# Designing a nanobody against ribosomal protein bS20

The target is small ribosomal subunit protein bS20 from Phycisphaerae.

Target sequence: MALPNNESTKKRVRQTVRRTALNRWRKLRLKTQTQTFESSLRGDDVGEATTQFRRLCRVLDKMSHTPILHRNTAARRKARMHARLKAMQEAAAA

Starting nanobody, numbered sequentially along the chain: QVQLVESGGGLVQVGGSLRLSCVVSGSVSSIYLMGWYRQAPGKRREMVADIYDDGSTDYAGSVKGRFTISRDNAKKTSYLQMNNVKPEDTGVYYCRLRGRSSYWGQGTQVTVSS

Predicted starting complex, target first:
């Protein structure tokens, strides 16, 4: 009657491998989009920065429903990035 | 007219520390980003560190954990603290200011010797 524990362990290992790979991909997706938005803030195109901000927010919201990102962290990052975009927009309008 | 004046460059030994300063003179409104860039001989100018008007920062991966950017808005000054410097940090360091326009300093040489 030892098979249930052995099979439960094998299942846990398989799940861990899959989840680790998925979470690595999610972190990379978030990192890449964050870098893309930050690079746009160094450029001259407010419209591009606005587009990349919207994309970043979609990724943050999506990742906040996964283990890689707590919703409070996502909200904090969105607020920080929004403030950066707003400052760029205000400078361009001045 | 706006002028950016870098200072603090020079010789520093590997593992040492150096602090760069950039003073903005003239009338500039709505500065949202101050930053430091560097250029080694034969290489493109690259971003090193940025600081936004809310105090948040970004760093190039090669300097993260070793360099710290800060600013003093009252003095219109940004600072780059360079710790644990490496030979690859050698180059000309440029201050950049982003508001309505982009402004650059003339650069200050940093040379890391062994």
């Amino acid at each position: 009657m030892a098979l249930p524990n052995n099979e439960s362990t094998k299942k846990r290992v398989r799940q861990t491998v899959r989840r680790t790979a998925l979470n690595r991909w999610r972190k990379l997706r978030l990192k890449t989009q964050t870098q893309t938005f930050e690079s746009s803030l160094r450029g001259d195109d407010v419209g591009e920065a606005t587009t990349q901000f919207r994309r970043l927010c979609r990724v943050l919201d999506k990742m906040s429903h996964t283990p890689i990102l707590h919703r409070n962290t996502a909200a904090r990052r969105k607020a920080r990035m929004h403030a950066r975009l707003k400052a760029m927009q205000e400078a361009a309008a001045a | 007219q706006v002028q950016l004046v870098e200072s603090g460059g020079g010789l520093v030994q590997v593992g040492g520390s150096l602090r760069l300063s950039c003073v903005v003179s003239g009338s500039v409104s709505s500065i949202y980003l101050m930053g430091w860039y560097r250029q080694a001989p034969g290489k493109r100018r690259e971003m090193v560190a940025d600081i936004y008007d809310d105090g948040s920062t970004d760093y190039a991966g090669s300097v993260k954990g070793r360099f710290t950017i800060s600013r003093d808005n009252a003095k219109k000054t940004s600072y780059l603290q360079m710790n644990n410097v490496k030979p690859e940090d050698t180059g000309v360091y440029y201050c950049r200011l982003r508001g309505r326009s982009s402004y650059w300093g003339q650069g200050t040489q940093v040379t890391v010797s062994s």

All structures and binding effects described here are computed predictions, not laboratory measurements.

## CDR2 and CDR3

Problem 1. What would you expect from mutating the binder's Asp53 to Lys?

Solution. Expect stronger binding, probably. This CDR2 residue only grazes target Ala87 before and after, so the contacts do not explain the gain. A positive charge may simply suit an arginine-rich target better. Lys53 joins the parent sequence, the best design so far, on which each new step is built and judged.

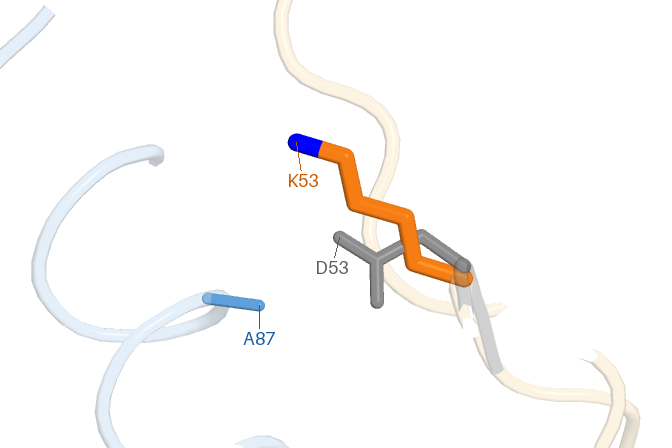
Asp53 to Lys beside target Ala87, with the old side chain gray, the new one orange and the target blue. In every panel, a dashed line is a polar contact in that particular model; the text counts only contacts that most of the models share.

Problem 2. Statement: mutating the binder's Arg96 to Tyr would impair recognition of the target. True?

Solution. True, predicted recognition is impaired. Arg96, in CDR3, hydrogen-bonds to the backbone of target Arg42, whereas tyrosine only brushes that residue. Binder Tyr37 gains a hydrogen bond to Arg42 and Ser56 settles against target Arg80, but binder Met47 and Asp58 lose their packing against Arg42 and Glu38, respectively. The rigid ring may unsettle its surroundings. Arg96 stays.

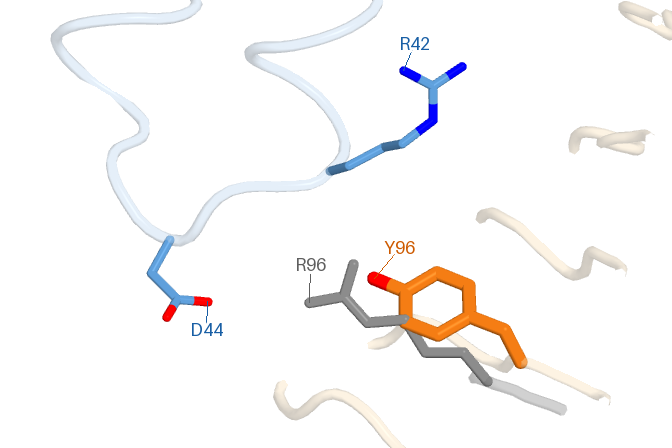
Arg96 to Tyr, with target Arg42 and Asp44.

Problem 3. Is a binder with Asp54 to Glu and Arg98 to Tyr an improvement or a regression over the parent sequence?

Solution. A predicted regression. Where Asp54 skims target Arg80, the longer glutamate meets Ala83 and forms a salt bridge with Arg84, while binder Ser56 gains contact with Arg80. In CDR3, tyrosine rests on target Arg42 but gives up Arg98's salt bridge to Asp44 and hydrogen bond to the Gly43 backbone. Binder Leu33 and Arg96 also lose hold of Arg42. These losses plausibly outweigh the gains, though neither mutation is isolated. Both are dropped.

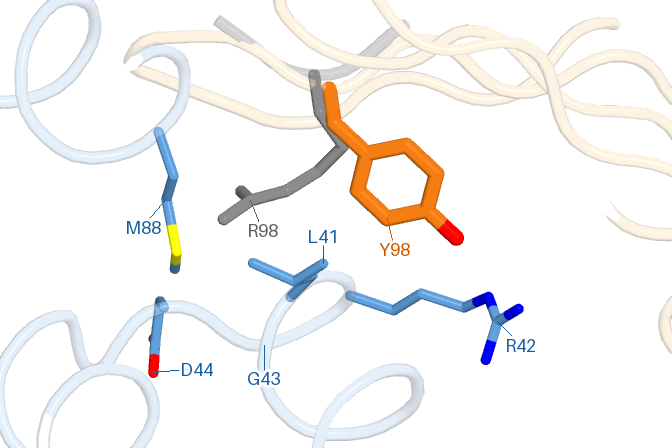
Arg98 to Tyr, with target Leu41, Arg42, Gly43, Asp44 and Met88.

Problem 4. True or false: Asp58 to Trp makes the nanobody a weaker binder.

Solution. True, it is predicted to become weaker. Asp58, in CDR2, has mixed surroundings: it forms a salt bridge with target Arg84 but lies against the like-charged Glu38. Tryptophan removes attraction and repulsion alike, leaving only a glancing contact with target Arg42. Its bulk seems to find no useful surface, and it is discarded.

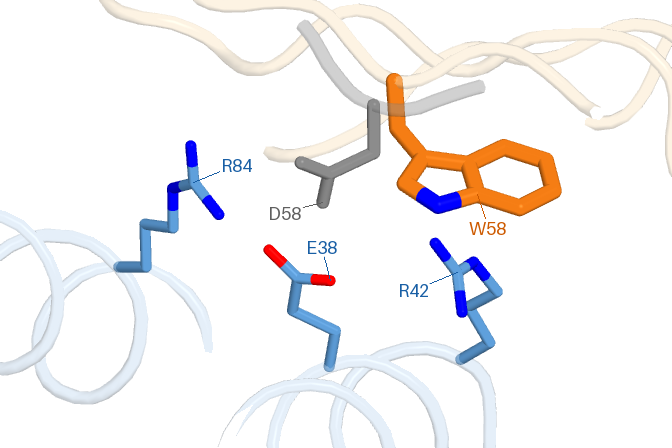
Asp58 to Trp, with target Glu38, Arg42 and Arg84.

## Around target Leu41 and Met88

Problem 5. Is the binder mutation Tyr32 to Val neutral as far as binding goes?

Solution. No, it is predicted to be detrimental. Tyr32, in CDR1, lies across target Ala87, Met88 and Ala91 and hydrogen-bonds to the backbone of Leu41. Valine keeps only the Met88 contact. It is hydrophobic, but apparently too short to cover this patch, and it has no hydroxyl. The parent sequence keeps Tyr32.

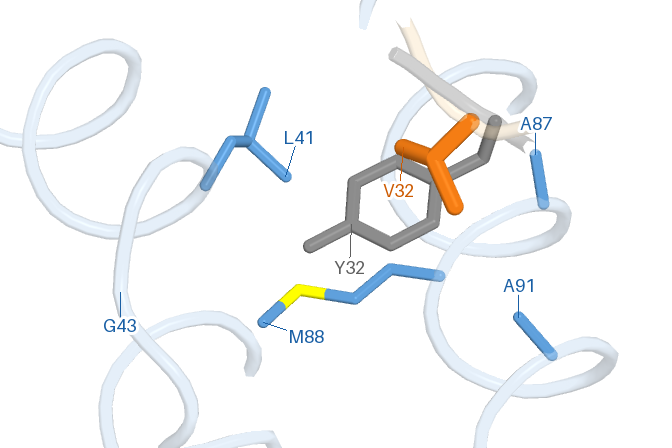
Tyr32 to Val, with target Leu41, Ala87, Met88 and Ala91.

Problem 6. What would you expect if Tyr32 to Arg and Tyr52 to Ile were applied to the binder together?

Solution. Expect much weaker binding. The variant cannot be placed reliably on the target, so its contacts are unknown. In the parent sequence, Tyr52 of CDR2 leans on target Leu41 and Arg84, so both tyrosines span the same two helical stretches. Losing both rings may strip away central packing, but their shares cannot be separated. Neither mutation is kept.

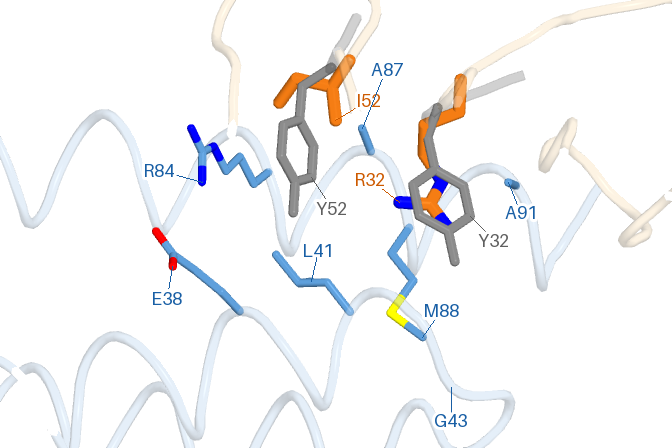
Tyr32 to Arg and Tyr52 to Ile laid onto the parent's pose, with target Leu41, Arg84, Ala87, Met88 and Ala91.

Problem 7. Statement: combining Tyr32 to Ile with Arg98 to Leu in the binder would impair recognition. True?

Solution. True, modelled recognition suffers badly, and no trustworthy complex emerges. These aliphatic side chains cannot reproduce Tyr32's hydrogen bond to target Leu41 or Arg98's polar links to Gly43 and Asp44. That is a likely cause, although either mutation could dominate. The parent sequence is unchanged.

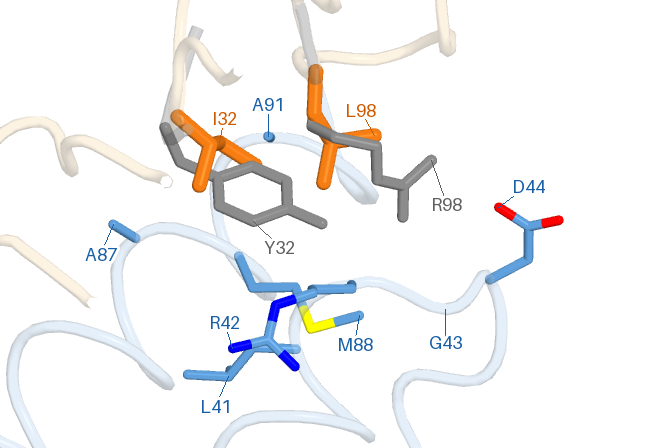
Tyr32 to Ile and Arg98 to Leu laid onto the parent's pose, with target Leu41, Gly43, Asp44 and Met88.

## Beside target Glu38 and Arg42

Problem 8. In terms of binding, is the nanobody's Asp58 to His variant an improvement or a regression?

Solution. A regression, by prediction. Histidine replaces the repulsion from target Glu38 with a hydrogen bond, but forfeits the salt bridge to Arg84. With a ring at this position, the exchange apparently does not pay, and the mutation is set aside.

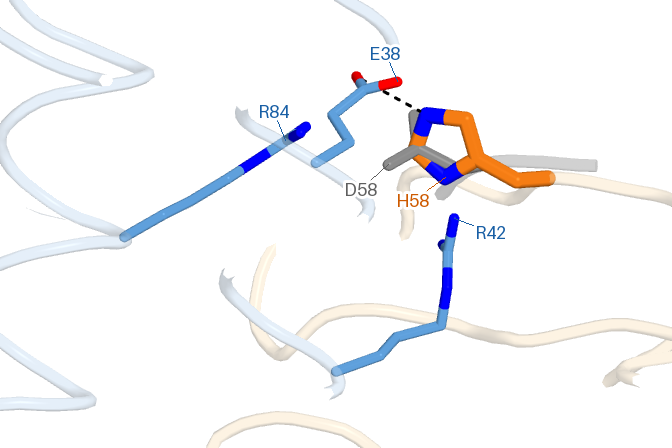
Asp58 to His, with target Glu38, Arg42 and Arg84.

Problem 9. True or false: Asp58 to Ser makes the nanobody a weaker binder.

Solution. False, it is predicted to become stronger. Serine also trades the Arg84 salt bridge for a hydrogen bond to target Glu38, and binder Ser56 now rests against target Arg80. Since histidine bonds to Glu38 too, and tryptophan also removes the negative charge, neither feature suffices. Serine's small size probably lets it relieve the repulsion without crowding. Ser58 joins Lys53 in the parent sequence.

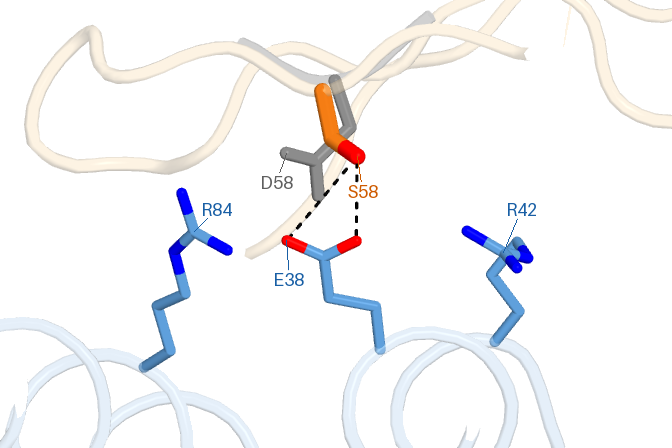
Asp58 to Ser, with target Glu38, Arg42 and Arg84.

Problem 10. Is Arg96 to Ile a neutral change for the binder?

Solution. Yes, computed binding is about the same. Isoleucine loses the hydrogen bond to the target's Arg42 backbone and makes no lasting contact. Binder Arg98 shifts onto Arg42, releasing Gly43 and Asp44. The contacts do not explain why this costs so little, but the result suggests that tyrosine's trouble in step 2 goes beyond a lost hydrogen bond. With no gain, Arg96 remains.

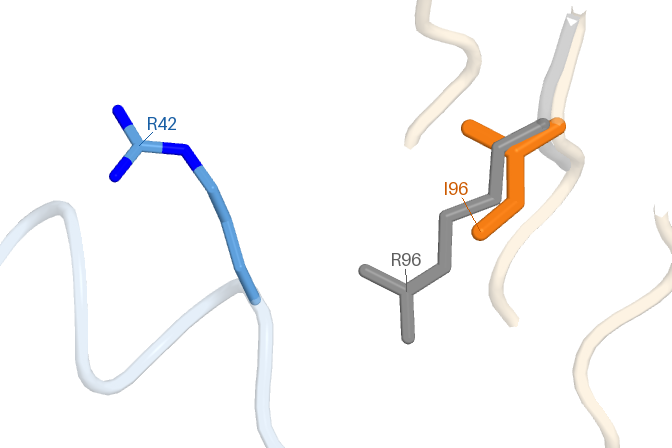
Arg96 to Ile, with target Arg42.

## The target's Arg80 helix and Asp44 loop

Problem 11. What would you expect from Asp54 to Lys together with Gly99 to Leu in the binder?

Solution. Expect far weaker binding, with no dependable bound arrangement. In the current parent sequence, Asp54 forms a salt bridge with target Arg80, and Gly99 of CDR3 just reaches target Ala91. Lysine could turn attraction into repulsion, while leucine could crowd or stiffen the loop. Either might be responsible, and both are dropped.

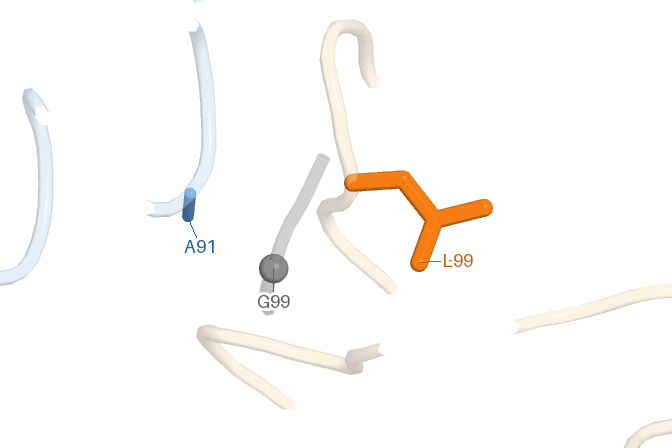
Gly99 to Leu laid onto the parent's pose, with target Ala91.

Problem 12. Statement: mutating the binder's Thr57 to Ala would impair recognition of the target. True?

Solution. True, recognition is predicted to decline. Thr57 has only a faint contact with target Arg84, and alanine has none that persists, which hardly accounts for the result. The branched threonine may help hold CDR2 in shape. It is retained.

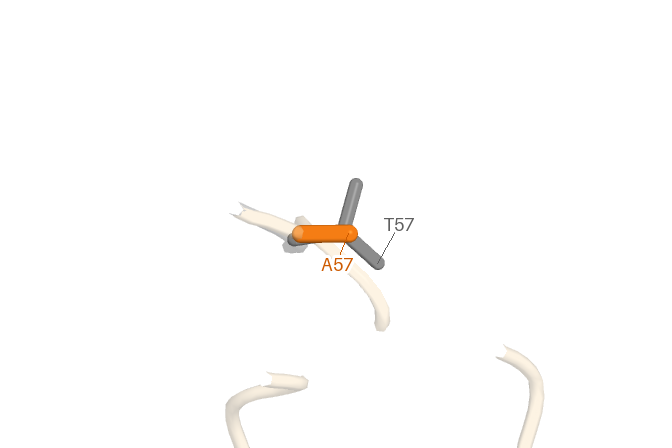
Thr57 to Ala, with no target residue near enough to draw.

Problem 13. Is a binder with Asp50 to Gly and Ser56 to Gly an improvement or a regression over the parent sequence?

Solution. A predicted improvement. Both CDR2 positions actually shed contacts: position 50 loses its salt bridge to target Arg42, and position 56 loses its packing against Arg80 and its hydrogen bond to Arg84, which it now merely grazes. However, binder Asp54 gains a salt bridge with Arg84. The glycines may let the loop settle into a better position, though neither can be credited alone. Both enter the parent sequence.

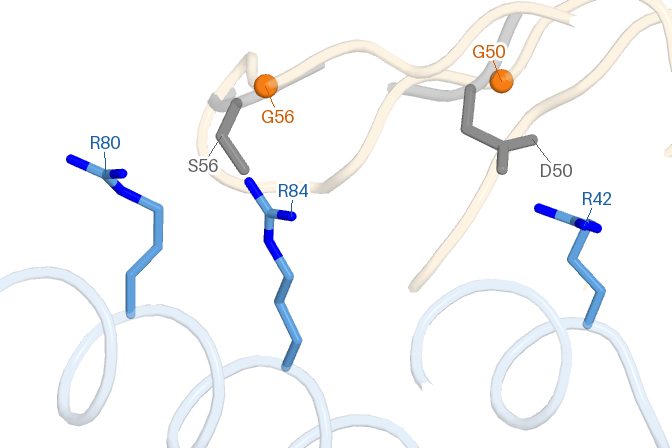
Asp50 to Gly and Ser56 to Gly, with target Arg42, Arg80 and Arg84.

Problem 14. True or false: Asp54 to Phe makes the nanobody a weaker binder.

Solution. True, predicted binding becomes much weaker, and no convincing pose is found. Asp54 now lies against target Arg80 and pairs with Arg84. Phenylalanine offers these arginines bulk without a negative charge. This single mutation suggests that the acid matters, which also fits step 11. Asp54 stays.

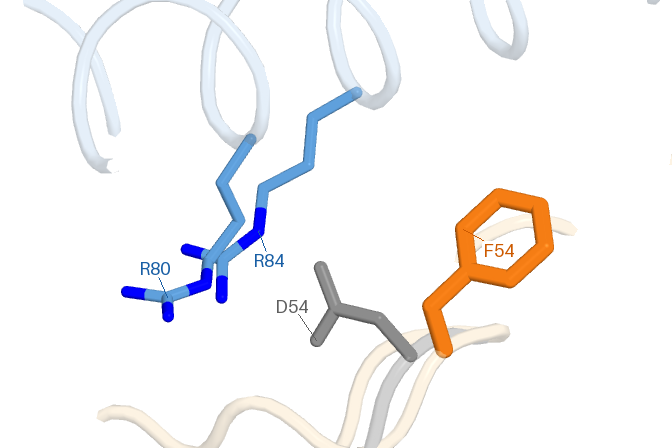
Asp54 to Phe laid onto the parent's pose, with target Arg80 and Arg84.

Problem 15. Is combining Gly56 to Ser with Arg98 to Ala a neutral change for the binder?

Solution. No, it is computed to be highly detrimental, leaving the binder's placement uncertain. Alanine cannot supply Arg98's links to target Gly43 and Asp44. Restoring serine might also undo the CDR2 adjustment inferred in step 13, so the blame cannot be assigned. Neither mutation is carried forward.

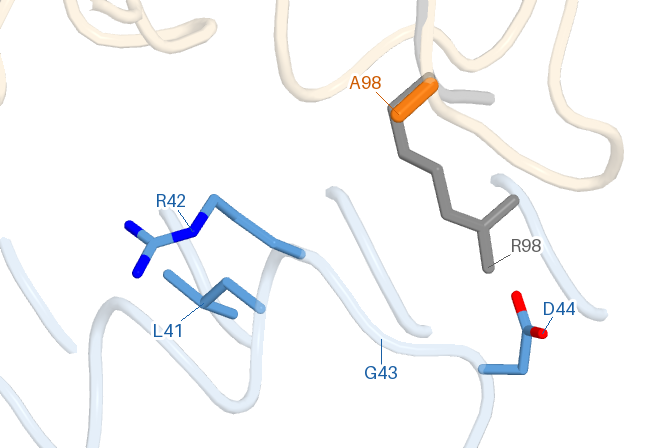
Arg98 to Ala laid onto the parent's pose, with target Leu41, Arg42, Gly43 and Asp44.

Problem 16. What would you expect from mutating the binder's Arg98 to Asn?

Solution. Expect much weaker binding. There is no reliable complex to inspect, but here the loss traces to position 98 alone. Asparagine can form hydrogen bonds, yet it is short and uncharged. Arginine's reach and charge probably suit the target's Gly43 backbone and Asp44 carboxylate better, although step 10 shows that those particular contacts are not always needed. Arg98 is kept.

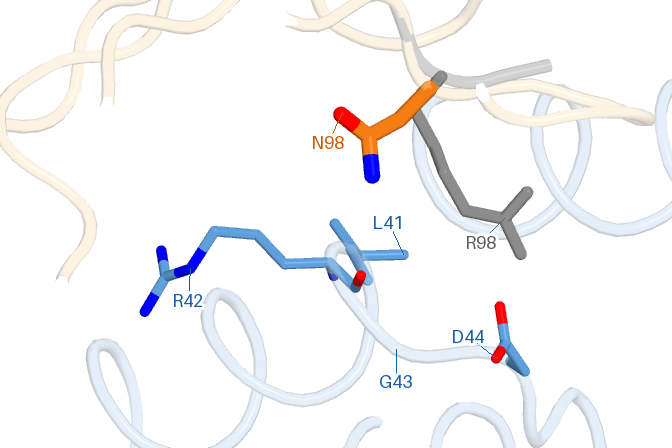
Arg98 to Asn laid onto the parent's pose, with target Leu41, Arg42, Gly43 and Asp44.

## The whole interface

The best design carries Asp50 to Gly, Asp53 to Lys, Ser56 to Gly and Asp58 to Ser. It is predicted to bind far better than the starting nanobody, with moderate confidence in the modelled interface.

Final sequence: QVQLVESGGGLVQVGGSLRLSCVVSGSVSSIYLMGWYRQAPGKRREMVAGIYKDGGTSYAGSVKGRFTISRDNAKKTSYLQMNNVKPEDTGVYYCRLRGRSSYWGQGTQVTVSS

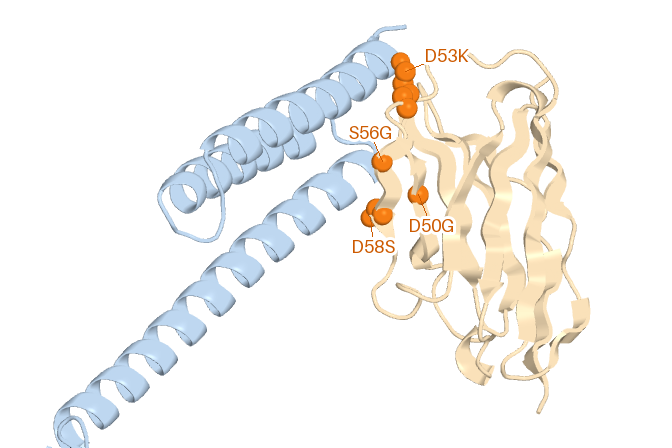
The final complex, with the target pale blue, the binder pale orange and side chains that differ from the start as orange spheres.

The predictions favor a binder that covers the target's Leu41, Ala87, Met88 and Ala91 with aromatic packing and places complementary charges around it. Binder Tyr32 supplies both a broad ring and a hydrogen bond, with Tyr52 also against Leu41, though Tyr52 is never mutated alone. The favored charges are an aspartate at binder position 54, facing target Arg80 and Arg84, and an arginine at 98, facing Gly43 and Asp44. Binder Ser30, Leu33, Met47 and Arg100 add contacts whose importance is untested.

Elsewhere in CDR2, the predictions favor a small, uncharged polar residue at 58 beside target Glu38, lysine over aspartate at 53, threonine over alanine at 57, and glycines at 50 and 56 taken together. Position 96 accepts arginine or isoleucine. They argue against rings at 54, 58 or 96, against shrinking Tyr32 to an aliphatic side chain, and against replacing Arg98 with an uncharged residue.